Mutational analysis of a minibinder against PG_0894

The target was the UPF0758 protein PG_0894 from Porphyromonas gingivalis.

Target sequence: MTIKQLHESDRPREKMIRLGARCLTDAELLAILIGSGNDRQTAIQLAQEILAKMDNSLPRLAKCDIQELTGSFRGMGPAKAVTVMAAMELSRRIPSQEMPRRESITDSRMAYRTISPFLTDLPQEEMWVLLLNQSGKIISMENLSRGGVSETSADVRLIMHKAVSHLASAIILAHNHPSGTVRPSEQDIQLTQRVQKAATLLGFRLNDHLIIGDDGAYFSFADEGLL

Starting minibinder sequence: GRRRNPYRRDDDDDDDLDDDLDDPNLTPAQRRRAYKRFLRRYLRRFELYLEYIGPDSEEGAEDQARYDRFKAYVERVEAR

The predicted pose of the binder on its target:
């Protein structure tokens, strides 16, 4: 391994740390996964060869098996091939877990359609938070509480912690009333005010608080002018 | 009071909103600058969060360590 080969195998990892993963090419990402090249190629050069064989198609790479990778490329042993294929399998699983969260949430009806499947037909109150990025797209949906005898409450500190942990720009609160009514209680109003105050102080936006009832009914604090 | 729409990015006349990093019209250089602004803005937000929860909380030690790592990352991005 030459000094140049060592430097090039380290550059994609440093670039990811410095600039984030979005700034890396497919070859640089693949080079990180395989870790090293061979006696003739850096990790990046090997990654480029692999991608070129796949017509620069990640879906085509994902359809390879271990024998195809180990048999076709110098320096691709079973460990490297398994690492590549594990990464491809994880990437395949992401869309099945996050659809349909690709749209920006621009009104209460969209928020309702997104969250209501998680809050219908529950035996107890649950409080959820939707964490949104700067474009209004959902980056995470988090259950904050599940039934206790009398508890549907949100810890404002927990909400702020989750928002910061996900680098959220805005939040939406949602909870259900198992009774089927959507009228906010005094406790719901006080919680919303406390969360709004904390969000304002910390520089987040509280976009809405939804109360989910029976038969497609919901209440939106934003729509009712309570925010 | 005036009714507003909290869902809209441009509905509020408050402080700056976070940059739209998903804008397809951004050049790579514009995206890098927008990303740096987003990180710096978020670093301030994280600092306000730490002040809010307080230095003596059990969560505070873990979140302080997370902040320190994030700050170091932001400084590295800004230094290039």
């Amino acid at each position: 391994m030459t000094i140049k080969q060592l430097h090039e195998s380290d550059r994609p990892r440093e670039k990811m740390i410095r600039l984030g993963a979005r700034c890396l090419t497919d070859a640089e990402l693949l080079a990180i996964l395989i870790g090293s090249g061979n006696d003739r190629q850096t990790a990046i050069q090997l990654a480029q060869e692999i991608l070129a064989k796949m017509d620069n198609s990640l879906p085509r790479l994902a359809k390879c098996d271990i024998q195809e990778l180990t048999g076709s490329f110098r320096g691709m042993g079973p460990a490297k091939a398994v690492t590549v294929m594990a990464a491809m399998e994880l990437s395949r699983r992401i869309p099945s877990q996050e659809m349909p969260r690709r749209e920006s949430i621009t009104d209460s009806r969209m928020a309702y359609r997104t969250i209501s499947p998680f809050l219908t037909d529950l035996p107890q109150e649950e409080m959820w938070v939707l964490l949104l990025n700067q474009s209004g797209k959902i980056i995470s949906m988090e259950n904050l509480s599940r039934g206790g005898v009398s508890e549907t409450s949100a810890d404002v500190r927990l909400i702020m912690h989750k928002a910061v942990s996900h680098l959220a720009s805005a939040i939406i609160l949602a909870h259900n009333h198992p009774s089927g009514t959507v009228r906010p209680s005094e406790q719901d109003i006080q919680l919303t005010q406390r969360v709004q105050k904390a969000a304002t102080l910390l520089g987040f936006r509280l976009n809405d608080h939804l109360i989910i009832g029976d038969d497609g009914a919901y209440f939106s604090f934003a729509d009712e002018g309570l925010l | 009071g005036r009714r507003r729409n909290p869902y809209r990015r441009d509905d509020d006349d408050d402080d700056d909103l976070d940059d739209d990093l998903d804008d397809p019209n951004l050049t790579p250089a514009q995206r890098r600058r927008a990303y740096k602004r987003f990180l710096r803005r978020y670093l301030r937000r994280f600092e306000l969060y730490l002040e809010y929860i307080g230095p003596d909380s059990e969560e505070g030690a873990e979140d302080q360590a997370r902040y320190d790592r994030f700050k170091a990352y932001v400084e590295r991005v800004e230094a290039r």

All structures and binding outcomes here came from computational prediction, and none was measured in an experiment.

1. The first variant introduced Phe46→Ala, Tyr49→Arg and Ile53→Tyr into helix 1 of the starting binder. Phe46 had rested on target Val164, Tyr49 had covered target Met160, His161, Val164 and Leu202, and Ile53 had met target Arg157. Together the mutations were predicted to weaken binding greatly. No reliable binding orientation emerged, perhaps because a largely nonpolar patch had lost its aromatic cover. The starting design remained the current lead.

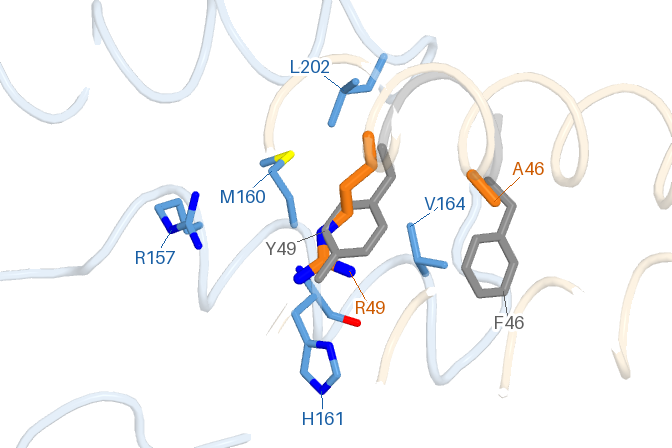
Tyr49→Arg and Phe46→Ala on the earlier pose, near target Arg157, Met160, His161, Val164 and Leu202, with old side chains gray, new ones orange and target residues blue. In every panel, a dashed line is a polar contact in that particular model; the discussion ignores those that don't recur across predictions.

2. Asp19→Leu and Asp20→Asn altered a binder loop, and Glu59→Gln altered helix 2. Asp19 had grazed target Gln134, Asp20 had hydrogen-bonded to target Ser135, and Glu59 had formed a salt bridge with target Arg157. Predicted binding was essentially unchanged, and the mutations were set aside. Gln59 bonded to target His161 instead, the new loop residues made only glancing contact, and backbone bonds to target Arg205 disappeared. The lost interactions were apparently dispensable or compensated.

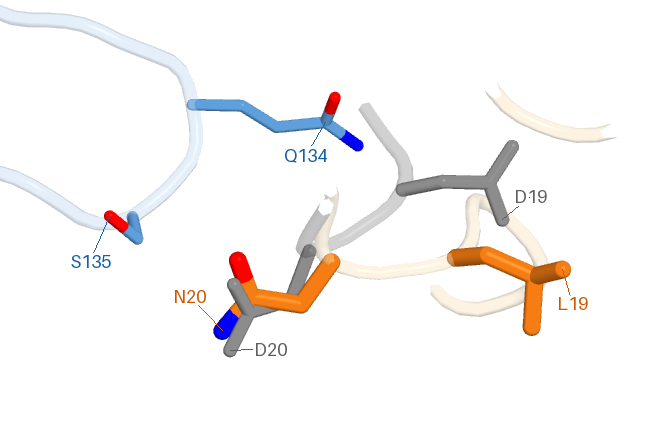
Asp20→Asn and Asp19→Leu beside target Gln134 and Ser135.

3. Arg4→Lys changed a residue in the binder's N-terminal loop that had no persistent contact with the target. The mutation left predicted binding about the same and was not kept. Lysine found no steady partner either, as suited an exchange of similar charges at a loosely engaged position.

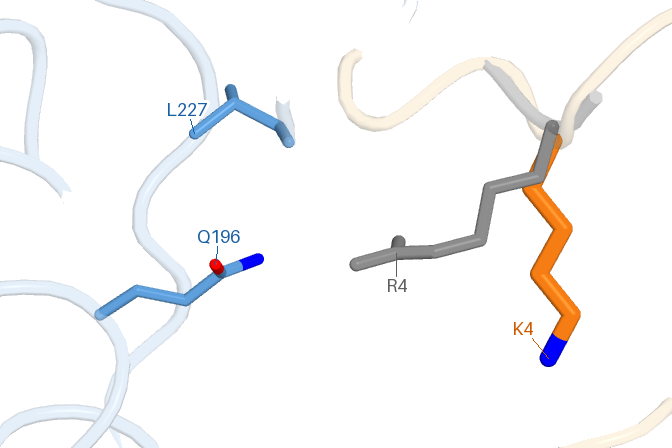
Arg4→Lys with target Gln196 and Leu227.

4. Tyr42→Gln replaced a helix 1 aromatic residue that had lain against target Val164, Leu167, Ala168 and Phe204 and hydrogen-bonded to the backbone of Ala163 and Ala168. This variant was predicted to strengthen binding and became the current lead. Glutamine retained only the Leu167 contact and the Ala168 bond, while binder Arg45 also reached the Ala168 backbone. A smaller set of contacts did not itself explain the gain, but the bulky ring may have fitted poorly so close to the target's main chain.

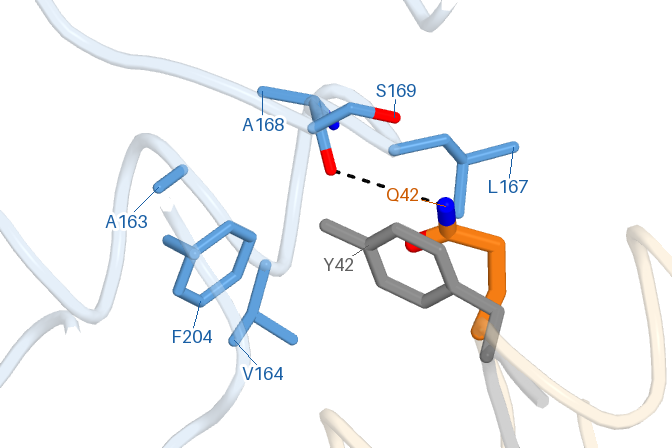
Tyr42→Gln among target Ala163, Val164, Leu167, Ala168, Ser169 and Phe204.

5. The next variant combined Leu21→Pro in the loop, Arg45→Lys in helix 1 and Arg66→Glu in helix 2. Leu21 had brushed target Gln134, Arg45 had engaged target Ala168, Ser169, Gly203 and Phe204, and Arg66 had hydrogen-bonded to target His161. The combination was predicted to strengthen binding, and all three mutations passed into the current lead. Pro21 remained peripheral, Lys45 kept the Gly203 and Phe204 contacts, and Glu66 bonded to both His161 and Ser165 of the target. A carboxylate suits these hydrogen-bond donors, and proline may have stiffened the loop, but this variant could not apportion the credit.

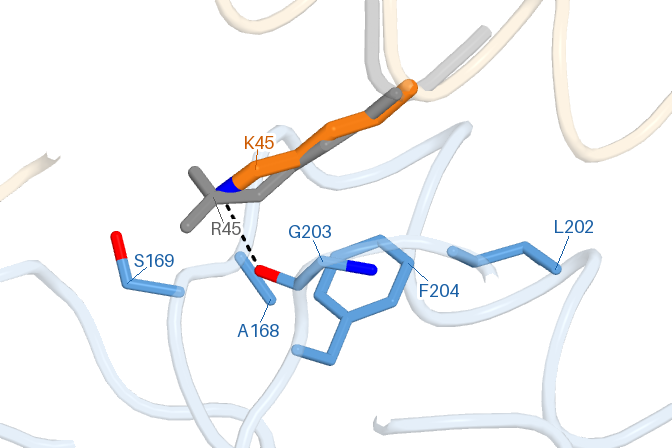
Arg45→Lys near target Ala168, Ser169, Leu202, Gly203 and Phe204.

6. Asn5→Arg in the N-terminal loop was joined by Glu66→Asn and Phe70→Met in helix 2. Asn5 had skimmed target Thr106, Glu66 had bridged target His161 and Ser165, and Phe70 had leaned on target Leu167. A large loss of binding was predicted, and the variant was discarded. The binder shifted, with Arg5 bonding to target Ala222, Asp223 and Leu227 while binder Pro6 lost contacts. Met70 still reached Leu167, but Asn66 had no steady partner. Either the loop rearrangement or the loosening of helix 2 could have been responsible.

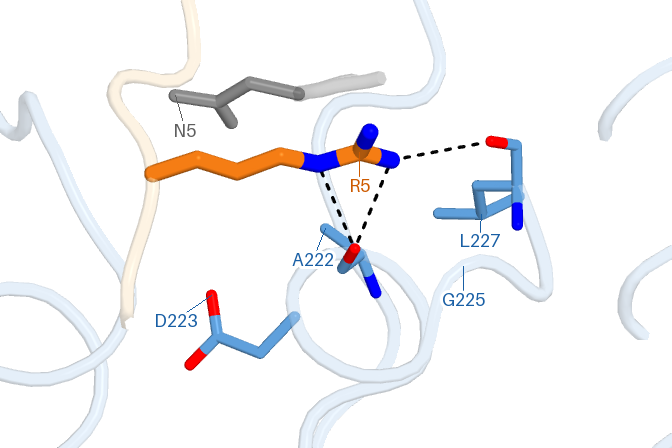
Asn5→Arg near target Ala222, Asp223, Gly225 and Leu227, with the old binder superimposed on the new pose.

7. Asp20→Gly, Glu66→Asp and Phe70→Glu changed binder residues that had contacted, respectively, target Gln134, the His161 and Ser165 pair, and Leu167. These mutations were predicted to weaken binding sharply and were rejected. Gly20 disengaged, Asp66 held only His161, and Glu70 scarcely reached Leu167. Aspartate was probably too short to span both polar partners, and a charged side chain was a poor match for leucine, although the effects were not separated.

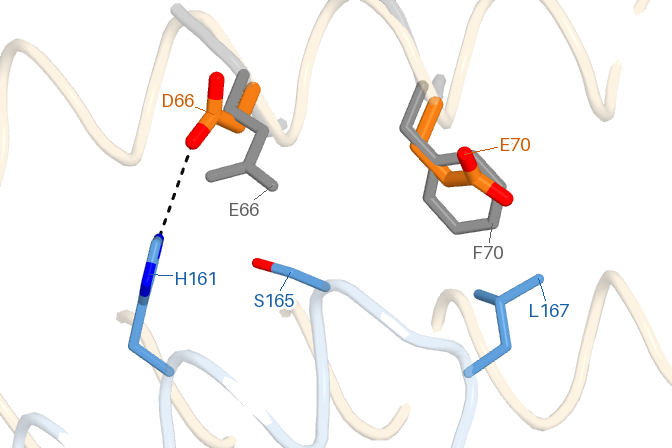
Glu66→Asp and Phe70→Glu opposite target His161, Ser165 and Leu167.

8. Gln42→Ser shortened the helix 1 side chain that had touched target Leu167 and bonded to the backbone of Ala168. The prediction showed no appreciable change in binding, so the current lead kept glutamine. Serine lost the bond and only grazed Leu167. This suggested that the earlier gain at this position owed more to removing tyrosine than to any particular contact made by glutamine.

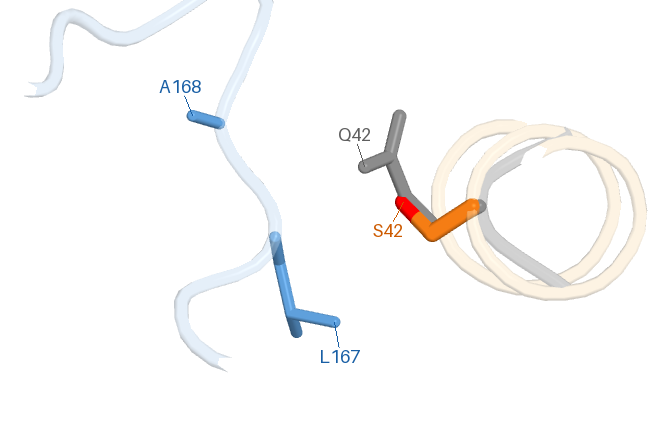
Gln42→Ser beside target Leu167 and Ala168.

9. Lys45→Tyr placed a ring in helix 1 where lysine had lain along target Gly203 and Phe204 and bonded to the Gly203 backbone. The mutation was predicted to weaken binding substantially and was dropped. Tyrosine preserved those contacts and added target Leu202, while binder Gln42 lost its bond to target Ala168. The contacts offered little explanation for so large an effect, though this site may have needed a flexible, positively charged side chain.

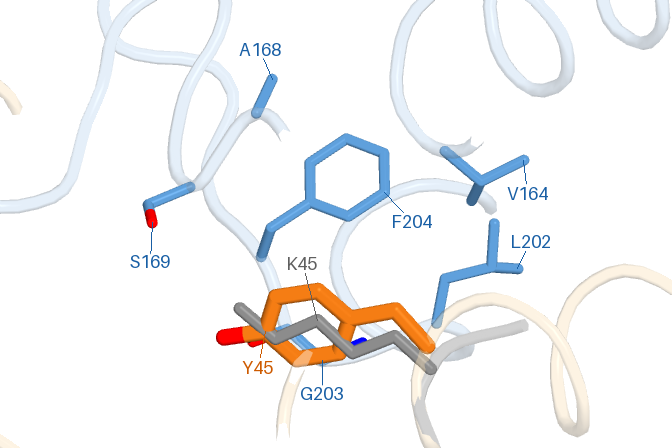
Lys45→Tyr near target Val164, Ala168, Ser169, Leu202, Gly203 and Phe204, with the old binder superimposed on the new pose.

10. Arg9→Asp reversed a charge in the binder's N-terminal loop, where arginine had bonded to the backbone of target Gln134 and rested against target Arg205. Binding was predicted to stay about level, and the current lead stood. Aspartate made only slight contact with Arg205. Relief of repulsion between the arginines may have offset the lost bond, or the position may simply have contributed little.

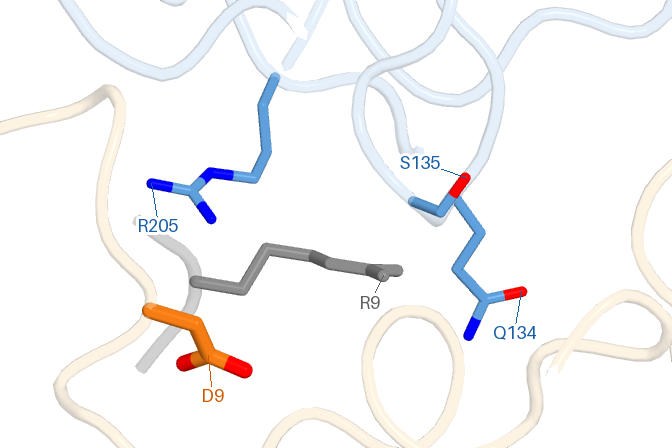
Arg9→Asp with target Gln134, Ser135 and Arg205.

11. Tyr49→Trp enlarged the helix 1 residue that had covered target Met160, His161, Val164 and Leu202. This mutation was predicted to weaken binding and was not retained. Tryptophan exchanged Leu202 for target Arg157, and neighboring binder Tyr52 lost target Val156 and Ala198 while gaining Leu201. The larger indole probably disturbed the way the two aromatic residues shared the nonpolar surface.

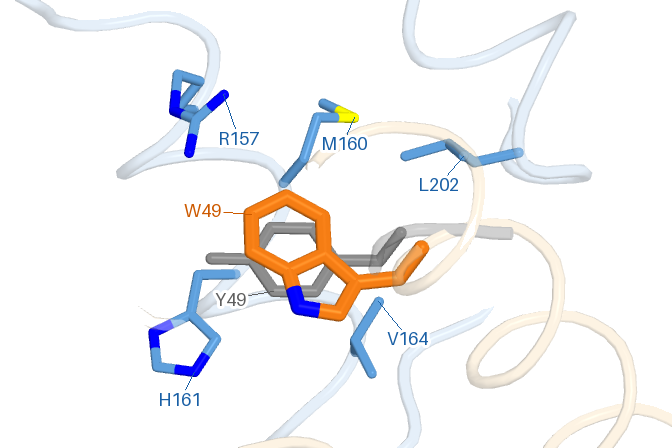
Tyr49→Trp against target Arg157, Met160, His161, Val164 and Leu202.

12. Leu48→Phe and Ile53→Glu in helix 1 accompanied Glu66→Gln in helix 2. Leu48 had touched target Leu202, Ile53 had touched target Arg157, and Glu66 had bonded to target His161 and Ser165. Predicted binding fell steeply, and the current lead was unchanged. With no dependable pose, the cause remained open among added bulk at position 48, lost nonpolar contact at 53 and lost charge at 66.

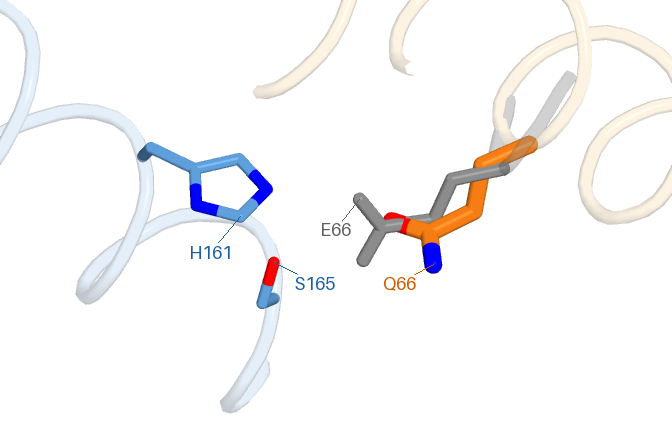
Glu66→Gln near target His161 and Ser165, with the variant superimposed on the earlier pose.

13. This variant carried the loop mutations Arg9→Glu and Asp20→Met together with Phe46→Asn in helix 1. Arg9 had contacted target Gln134 and Arg205, Asp20 had met Gln134, and Phe46 had covered target Val164. The set was predicted to weaken binding severely and was abandoned. The binder could not be placed with confidence. Because earlier variants had tolerated changes at positions 9 and 20, suspicion fell on putting polar asparagine against valine, though that mutation was not isolated.

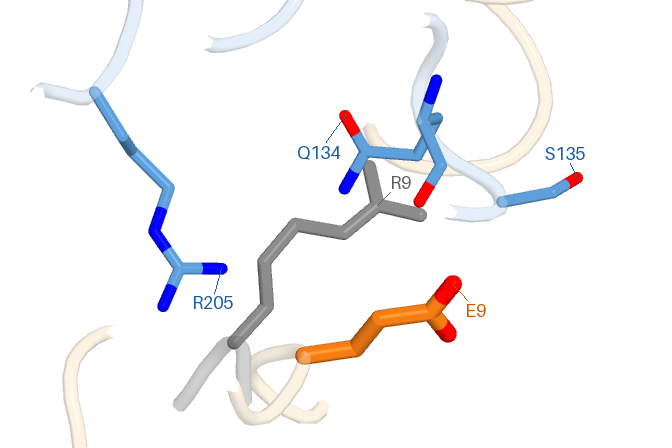
Arg9→Glu near target Gln134, Ser135 and Arg205.

14. Glu66→Thr put a short, branched residue in place of the helix 2 glutamate that had bonded to target His161 and Ser165. Weaker binding was predicted, so glutamate stayed. Threonine made no lasting target contact, and binder Gln42 and Tyr52 lost their contacts with target Ala168 and Val156, respectively. As a single mutation, it supported the inference that glutamate's reach and charge helped to secure helix 2.

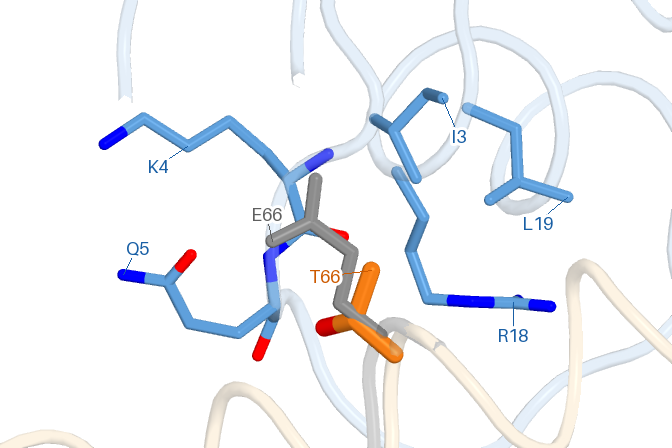
Glu66→Thr with target Ile3, Lys4, Gln5, Arg18 and Leu19, the old binder superimposed on the new pose.

15. Lys45→Arg restored the original helix 1 residue where lysine had contacted target Gly203 and Phe204. The reversion made little difference to predicted binding, and the current lead retained lysine. Arginine again bonded to target Ser169 and the backbone of Ala168 and Gly203, without evident benefit. Either long, basic side chain seemed to serve, so the gain in variant 5 more likely came from Arg66→Glu, Leu21→Pro or both.

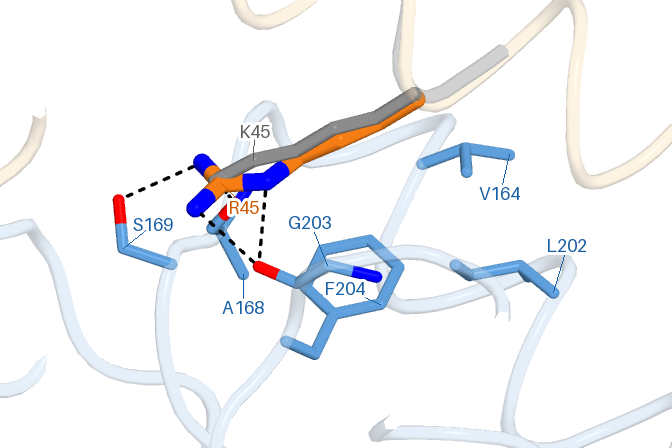
Lys45→Arg near target Val164, Ala168, Ser169, Leu202, Gly203 and Phe204, with the old binder superimposed on the new pose.

16. Ile53→Lys introduced a charge into helix 1 where isoleucine had rested against target Arg157. It was predicted to weaken binding and was not carried forward. Lysine still contacted Arg157, and distant binder Pro6 lost its backbone bond to target Arg205. Repulsion between lysine and arginine was a plausible cause. Since glutamate had also appeared here in a poorly ranked variant, albeit with other mutations, nonpolar contact may have mattered as well.

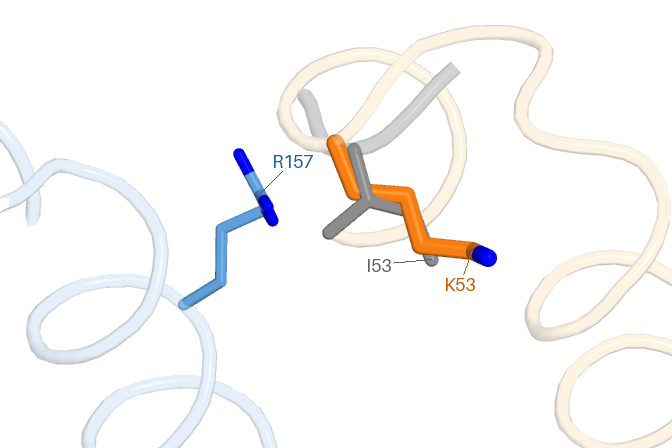
Ile53→Lys beside target Arg157, with the old binder superimposed on the new pose.

17. Asp19→Leu in the loop was combined with Phe46→Ile in helix 1 and Asp63→Glu in helix 2. Asp19 had lightly touched target Gln134, Phe46 had lain on target Val164, and Asp63 had bonded to target His161. The variant was predicted to weaken binding markedly and was rejected. It yielded no trustworthy pose. Leu19 had been tolerated in variant 2, which pointed toward the loss of the phenyl ring, the longer acid at position 63, or both.

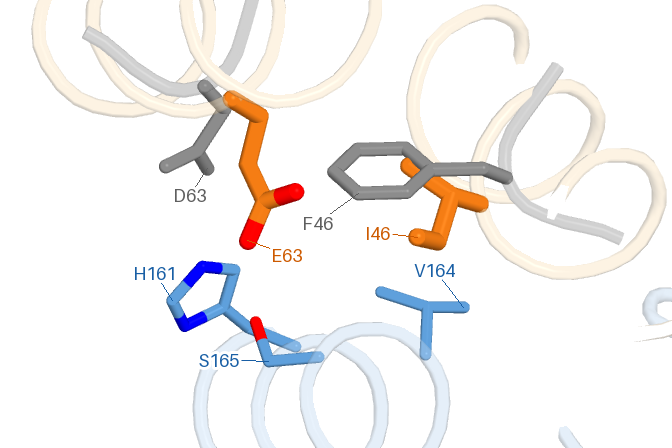
Phe46→Ile and Asp63→Glu near target His161, Val164 and Ser165, with the variant superimposed on the earlier pose.

The best design overall was variant 5, which carried Leu21→Pro, Tyr42→Gln, Arg45→Lys and Arg66→Glu. It was predicted to bind far more strongly than the starting design, and its interface was modelled with confidence.

Final minibinder sequence: GRRRNPYRRDDDDDDDLDDDPDDPNLTPAQRRRAYKRFLRRQLRKFELYLEYIGPDSEEGAEDQAEYDRFKAYVERVEAR

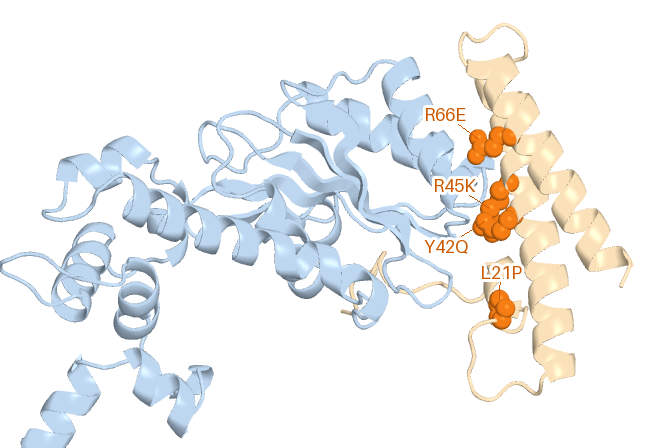
The final complex, with the target pale blue, the binder pale orange and side chains that differ from the start shown as orange spheres.

The predictions favored a nonpolar face on binder helix 1, with Phe46, Leu48, Tyr49, Tyr52 and Ile53 covering the target surface around Arg157, Met160, Val164 and Leu202. Tyrosine was preferred to tryptophan at position 49, and isoleucine to lysine at 53. Every variant that replaced Phe46 lost a reliable pose, although each also carried other mutations. Beside this face, the predictions favored a modest polar residue, glutamine or serine, at binder position 42 and lysine or arginine at 45, with tyrosine to be avoided at both.

On binder helix 2, the favored arrangement was a glutamate at position 66, long enough to reach both His161 and Ser165 of the target, and shorter residues there were disfavored. Asp63 facing target His161 and Phe70 facing target Leu167 appeared worth keeping, though neither was tested alone. In the binder's loop, Pro6 and Tyr7 lay against the target around Ile105 to Ala111 and Arg205 to Asp208 and were never mutated, whereas positions 4, 9, 19 and 20 tolerated some substitution. Overall, the predictions favored side chains matched to their sites in size and charge over those that merely made more contacts.